Swaps in a nanobody against a DUF4189 domain protein

The site on this DUF4189 domain-containing protein from Leptotrichiaceae poses a mixed chemical problem. Its strands, helices and loops set aromatic rings among charged side chains, so a binder has to cover greasy surface without leaving buried polar groups unpaired.

Target sequence: MMKKIIMLFIIMSFFSFSYYDYYGAIALNLNTGYSGYSYNYRNQYDAERAALRHCGRACRIIVSYKNSCAAVAWSASTGAYGWYSSRNPRNNNLGAKKYCRYRDCQVVSNVCTSW

Starting nanobody: QVQLQESGGGLVQAGDSLRLSCTTSGSIFPDYVFGWFRQAPGEEREFGASIYDDGDTDYADSVKGRFTISRDNAKNTVYLQMNSLKAEDTAVYYCAADPGGGSSFSEYAQYWGQGTQVTVSS

Co-folded model of the target and the binder:
Amino acid sequence: MMKKIIMLFIIMSFFSFSYYDYYGAIALNLNTGYSGYSYNYRNQYDAERAALRHCGRACRIIVSYKNSCAAVAWSASTGAYGWYSSRNPRNNNLGAKKYCRYRDCQVVSNVCTSW
Amino acid sequence: QVQLQESGGGLVQAGDSLRLSCTTSGSIFPDYVFGWFRQAPGEEREFGASIYDDGDTDYADSVKGRFTISRDNAKNTVYLQMNSLKAEDTAVYYCAADPGGGSSFSEYAQYWGQGTQVTVSS
């Protein structure tokens, strides 16, 4: 009885550790390219508010992500942007620039949560 | 100021086809990304399809192969052709537009239409 209870607690502790979600967001000022971001928040709402606070009043949220990474690219000549989200930061940089569509696109944020 | 207006919604039977239109008014930027979202009662708004200025498209898995997004720049109109409709396709369908894009069209898009109801009966 006691050994089975201890085994169950260990298993539950392990699964509880993997149950924990981490949230992040990236904000952007489309006029200036300034970017703010957040990571490792307990929920999406708090992550988004933190990214906006970091970025400033003229910013808007571009992407929210969970247990992952994201990147944003921006074109100074057009104001266009692109984003990509996966657990691979290099693919995110490439994807963000691809979706930004212009030759002058530059990555302005690349950020990960824990997972 | 850009305004988006959806049309073509209605009541149809399972297996039917329906074509939605999204017409822009005011000034548009020809390099904008357009997309369709849908929202069933009591559910979160979900991505359906998007189309880029170069004609590239993205689809949600739930509609891939049944829905086709297209654009006619001469008419300032984006279309969603919906084939093989199912009861689970019942939702309000929203057109959206934004200067940027990503791996899926974002719920944070700059411009949104008012929505058009699609109802699919069994």

All structures and outcomes here are a model's predictions, plausible but untested by experiment. Numbering is sequential along each chain and follows no antibody scheme.

At the start, the binder's CDR3 loop pairs the backbone of Gly101 with that of target Tyr81 and Trp83. Binder Asp98 forms a salt bridge with target Arg60, and binder Tyr108 hydrogen-bonds to target Gln44, Glu48 and Ser64. From CDR2, Asp53 pairs with target Arg101.

1. The swap D58N, in CDR2, gives a large predicted gain and makes this candidate the best design so far. Both side chains only graze target Tyr99, so direct contact explains little. Nearby, target Arg101 trades its bonds to binder Asp31 and Asp53 for salt bridges with binder Asp54 and Asp56. Removing a charge from this acidic loop may let the remaining carboxylates settle more favorably.

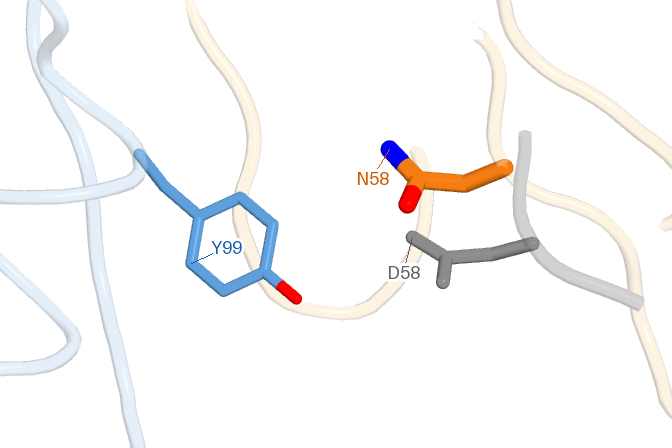
D58N beside target Tyr99, with the old side chain gray, the new one orange and the target blue. These views use one predicted model apiece and draw its polar contacts as dashes; the text counts only contacts that most of the models share.

2. With D31R, Y52F and S103P, the candidate ranks higher, and all three swaps are kept. In CDR1, Arg31 makes a backbone hydrogen bond to target Arg101. Binder Phe52 rests against target Tyr99 as well as Arg101, and Pro103 in CDR3 adds target Trp83 to the Tyr84 and Tyr99 that serine touched. Binder Asp53 again takes over the salt bridge to target Arg101, while binder Asp56 turns to target Lys98. Proline's nonpolar ring plausibly suits the aromatic patch, though its contribution is not isolated.

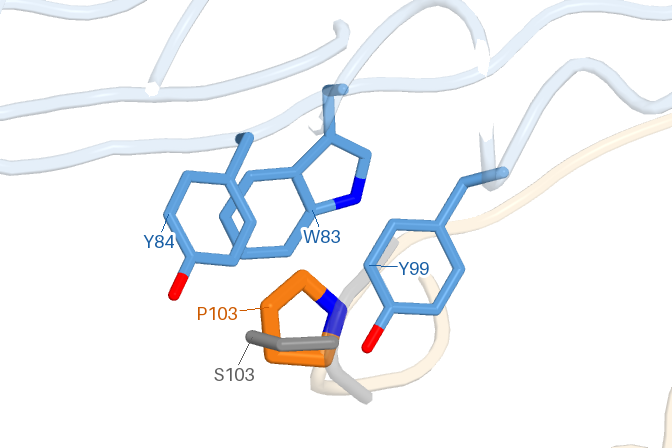
S103P with target Trp83, Tyr84 and Tyr99.

3. The combination R31D, F52R, N58D and P103S is predicted to be very damaging. Binder Arg52 keeps contact with target Tyr99 but leaves Arg101, possibly repelled by its like charge. Binder Ser103 retains only Tyr84 of the target's aromatic patch. Since three swaps restore starting residues, the loss cannot be assigned to the arginine alone.

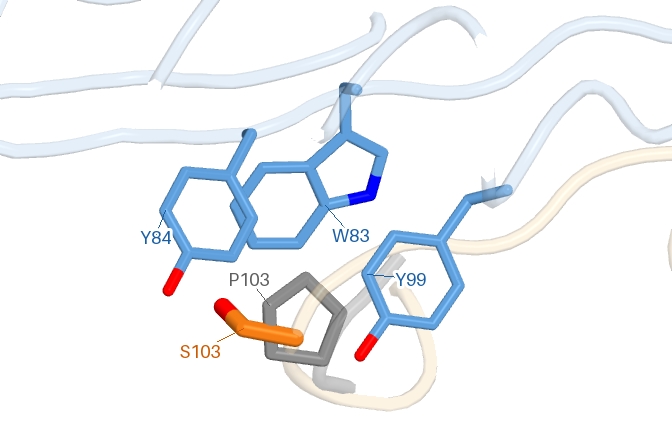
P103S with target Trp83, Tyr84 and Tyr99.

4. For D53E, D56S, P103R and Y108R, the predicted effect is negative. Binder Arg108 gains a salt bridge with target Glu48, and binder Arg103 hydrogen-bonds to target Tyr84 while leaving Trp83. In CDR2, Glu53 and Ser56 lack the aspartates' salt bridges to target Arg101 and Lys98. The new polar contacts apparently do not repay those losses.

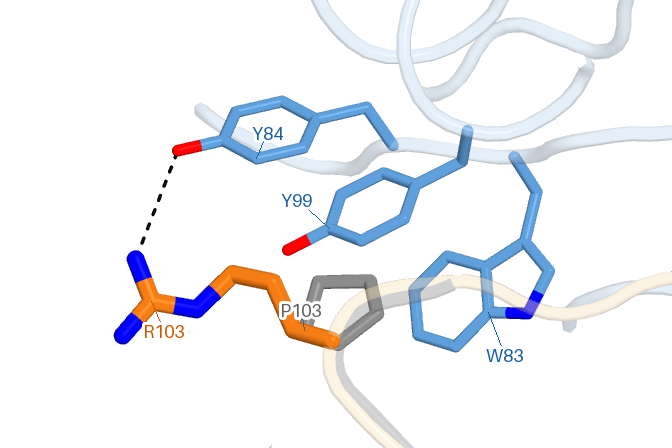
P103R with target Trp83, Tyr84 and Tyr99.

5. A candidate carrying R31Q, N58W, P103I and Q110E ranks far lower. It cannot be placed reliably on the target, so its contacts offer no explanation. Of the replaced residues, Pro103 lies against the target's aromatic patch and Arg31 bonds through its backbone, while Asn58 and Gln110 are peripheral.

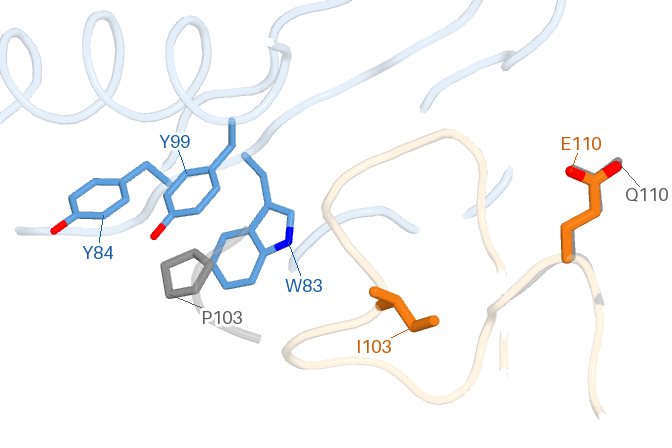
P103I and Q110E laid onto the earlier design's pose, with target Trp83, Tyr84 and Tyr99.

6. Together, F52Y, P103A and Y108R are predicted to weaken binding greatly. Binder Tyr52 keeps phenylalanine's partners, but the small Ala103 holds only target Trp83, giving up Tyr84 and Tyr99. Binder Arg108 again pairs with target Glu48 without rescuing the candidate. Elsewhere, binder Asp56 loses target Lys98, and binder Gly100 loses its backbone hydrogen bond to target Tyr81.

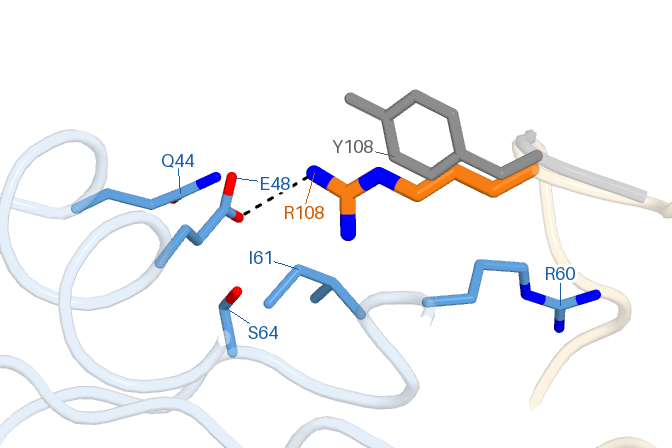
Y108R with target Gln44, Glu48, Arg60, Ile61 and Ser64.

7. The swaps F52Y, D98G, G100F and Y108T bring a large predicted loss. No dependable binding geometry emerges. The binder gives up the Asp98 carboxylate and the Tyr108 ring, both partners of target Arg60, and gains bulk where Gly100 bonds to target Tyr81. Any of these changes could unsettle CDR3.

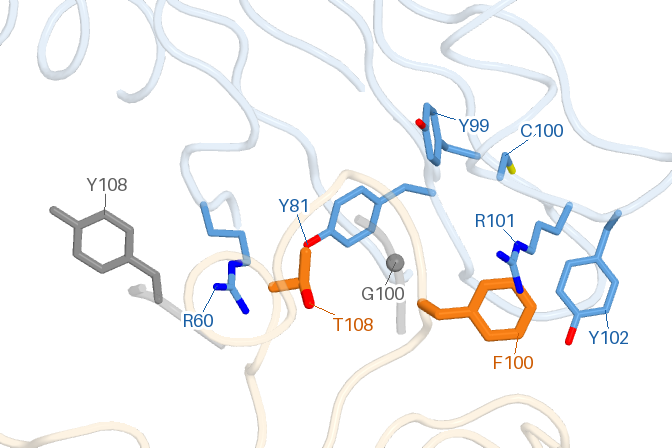
G100F and Y108T with target residues including Arg60, Tyr81, Tyr99 and Arg101.

8. On its own, G102N in CDR3 ranks far lower. Glycine only brushes target Trp83 and Tyr99, whereas asparagine lies against Trp83 and hydrogen-bonds to its backbone. However, binder Asp56, Gly100 and Pro103 lose their respective contacts with target Lys98, Tyr81 and Trp83. A side chain here may distort the loop, costing more than it adds locally.

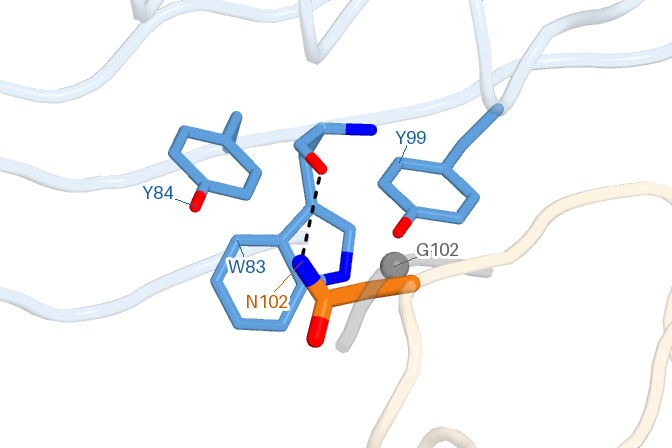
G102N with target Trp83, Tyr84 and Tyr99.

9. The predicted effect of G100N is strongly negative. The original glycine bonds through its backbone to target Tyr81, while the candidate's position on the target is uncertain. This single swap suggests that the loop needs either glycine's small size or its unusual freedom of backbone angles.

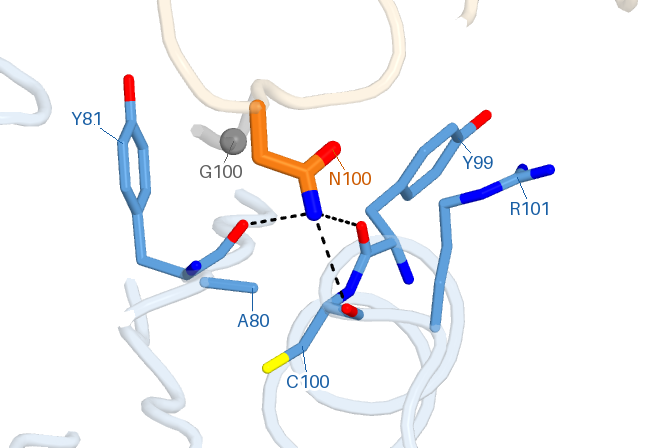
G100N with target residues including Ala80, Tyr81, Tyr99 and Arg101.

10. Combining R31K, D53T, Y108L and A109K is predicted to weaken binding sharply. Binder Lys31 and Leu108 make no lasting contact, where their predecessors bonded to target Arg101 and Arg60. Binder Thr53 loses aspartate's salt bridge to target Arg101 and its hydrogen bond to Tyr102, and binder position 109 stays marginal. Removing an acid and adding a base probably suits these target arginines poorly.

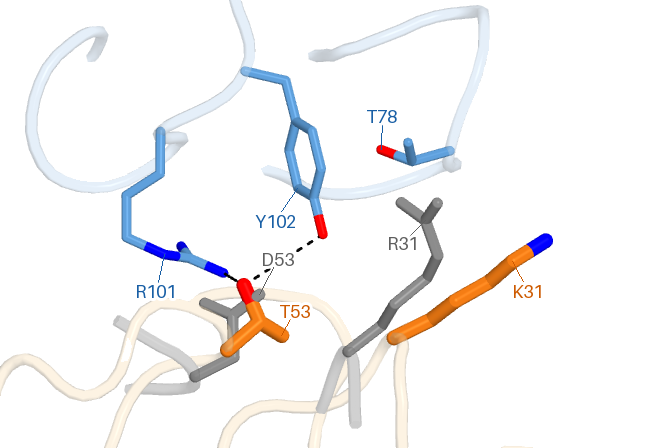
D53T and R31K with target Thr78, Arg101 and Tyr102.

11. The single swap G102Y produces a large predicted loss. The new ring rests on target Trp83, but binder Asp56 and Gly100 again let go of target Lys98 and Tyr81. An amide and an aromatic ring thus cause similar damage, which points to a need for glycine at binder position 102.

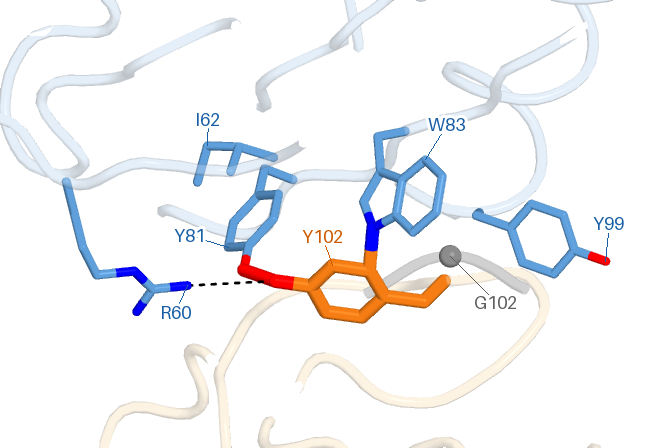
G102Y with target Arg60, Ile62, Tyr81, Trp83 and Tyr99.

12. With R31Y, V33L, G102W and S106D, the candidate ranks much lower. The modelled complex is too uncertain to interpret. Trouble from tryptophan would fit the other replacements of binder Gly102, but the accompanying swaps, near target Arg101, Arg60 and Tyr81, may also contribute.

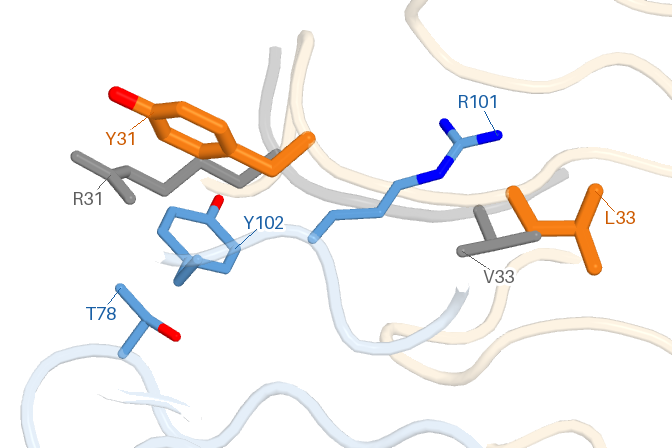
R31Y and V33L with target Thr78, Arg101 and Tyr102.

13. D98V alone is predicted to be highly damaging. Binder Asp98 pairs with target Arg60 and both contacts and hydrogen-bonds to target Tyr81. Valine can make neither polar bond and scarcely reaches the ring. The neighboring binder Pro99 and Gly100 lose their backbone bonds too, and a regained salt bridge from binder Asp54 to target Arg101 does not compensate. The carboxylate appears to anchor CDR3.

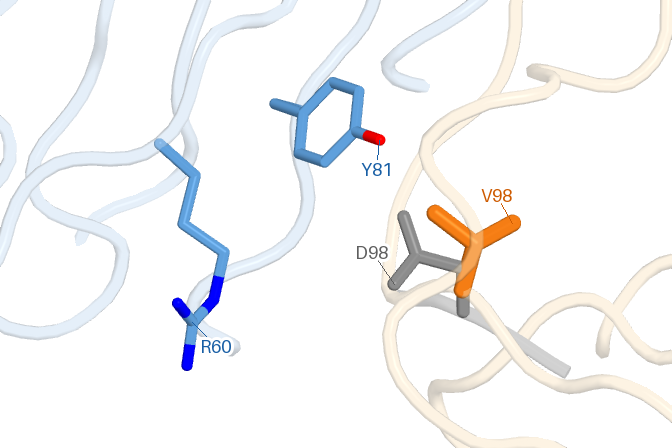
D98V with target Arg60 and Tyr81.

14. The set D53E, N58Y, P99R and S104L is predicted to be advantageous, and replaces candidate 2 as the best design so far. Binder Tyr58 reaches further than asparagine, lying against target Tyr99 and hydrogen-bonding to Arg101. Binder Arg99 exchanges proline's contacts with target Tyr81 and Arg101 for packing against target Leu30 and Gly79 and a bond to the Thr78 backbone. Binder Leu104 settles on target Trp83, which serine only skimmed. Binder Glu53 keeps just its bond to target Tyr102, while binder Asp54 and Asp56 converge on target Arg101, leaving Lys98. Broader coverage of nonpolar surface may explain the gain, but no swap is tested alone.

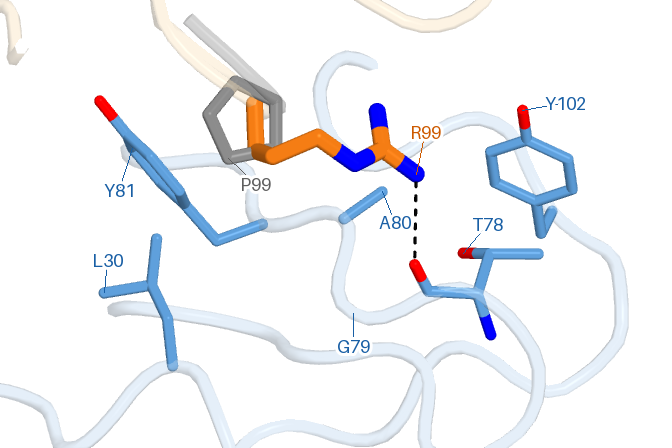
P99R with target Leu30, Thr78, Gly79, Ala80, Tyr81 and Tyr102.

15. Introducing D54Y, D98T, R99E and P103M has a strongly negative predicted effect. The nanobody docks differently, with its Tyr54 on target Pro89, Val111 and Cys112, its Glu99 bonded to target Tyr39, and its Met103 off the aromatic patch. Removing the binder acids that paired with target Arg101 and Arg60 may help release the earlier arrangement.

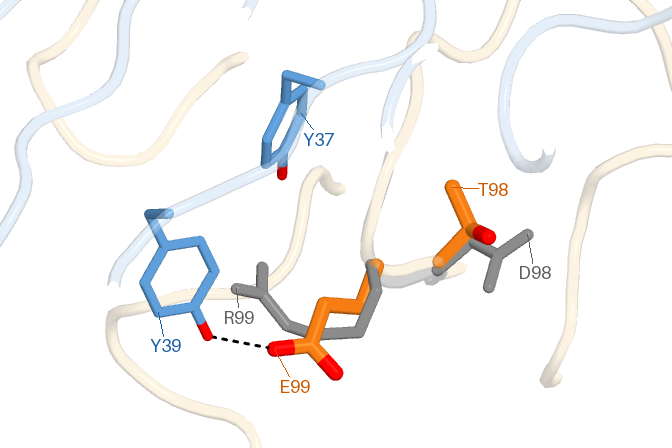
R99E and D98T with target Tyr37 and Tyr39, the old binder laid onto the new pose.

16. The candidate with F52L, Y58H, G100S and F105Y ranks far lower. It has no trustworthy placement from which to read a cause. The swaps alter the CDR2 rings that meet target Tyr99 and the CDR3 residues whose backbones bond to target Tyr81 and Trp83. Given candidate 9, replacing binder Gly100 is a reasonable suspect.

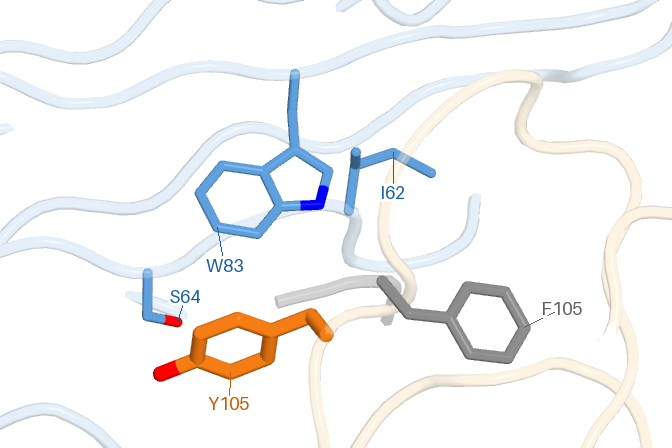
F105Y laid onto the earlier design's pose, with target Ile62, Ser64 and Trp83.

Candidate 14 is the best overall, ranking far above the start with a confidently predicted interface. It carries D31R, Y52F, D53E, D58Y, P99R, S103P and S104L.

Final sequence: QVQLQESGGGLVQAGDSLRLSCTTSGSIFPRYVFGWFRQAPGEEREFGASIFEDGDTYYADSVKGRFTISRDNAKNTVYLQMNSLKAEDTAVYYCAADRGGGPLFSEYAQYWGQGTQVTVSS

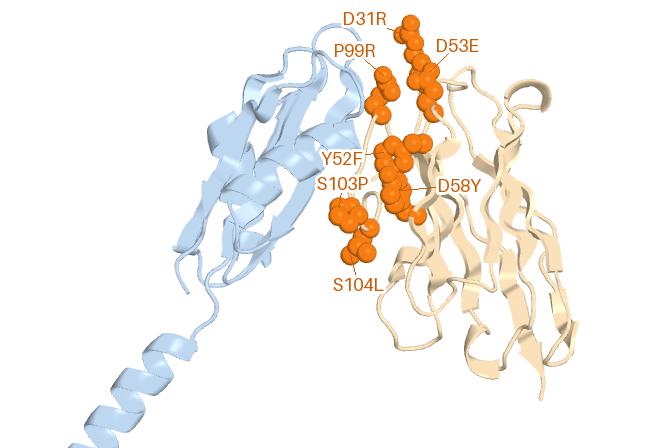
The final complex, with the target pale blue, the binder pale orange and side chains that differ from the start as orange spheres.

The predictions favor a CDR3 that lies close along the target strand bearing Tyr81 and Trp83. Single swaps give the clearest support to binder Asp98, facing target Arg60 and Tyr81, and to glycines at binder positions 100 and 102, flanking the backbone bonds of Gly101. Combined swaps support nonpolar Pro103 and Leu104 against the target's aromatic patch, and a long Arg99 reaching target Leu30. Binder Tyr108, which in the final model hydrogen-bonds to target Gln44, Glu48 and Ser64, also seems worth keeping.

In CDR2, the predictions favor aromatic residues at 52 and 58 against target Tyr99, and acids among 53, 54 and 56 to meet target Arg101. They disfavor aspartate at binder position 58, removing the acids that face the target's arginines, and adding side chains at binder Gly100 or Gly102, even where one makes a new contact.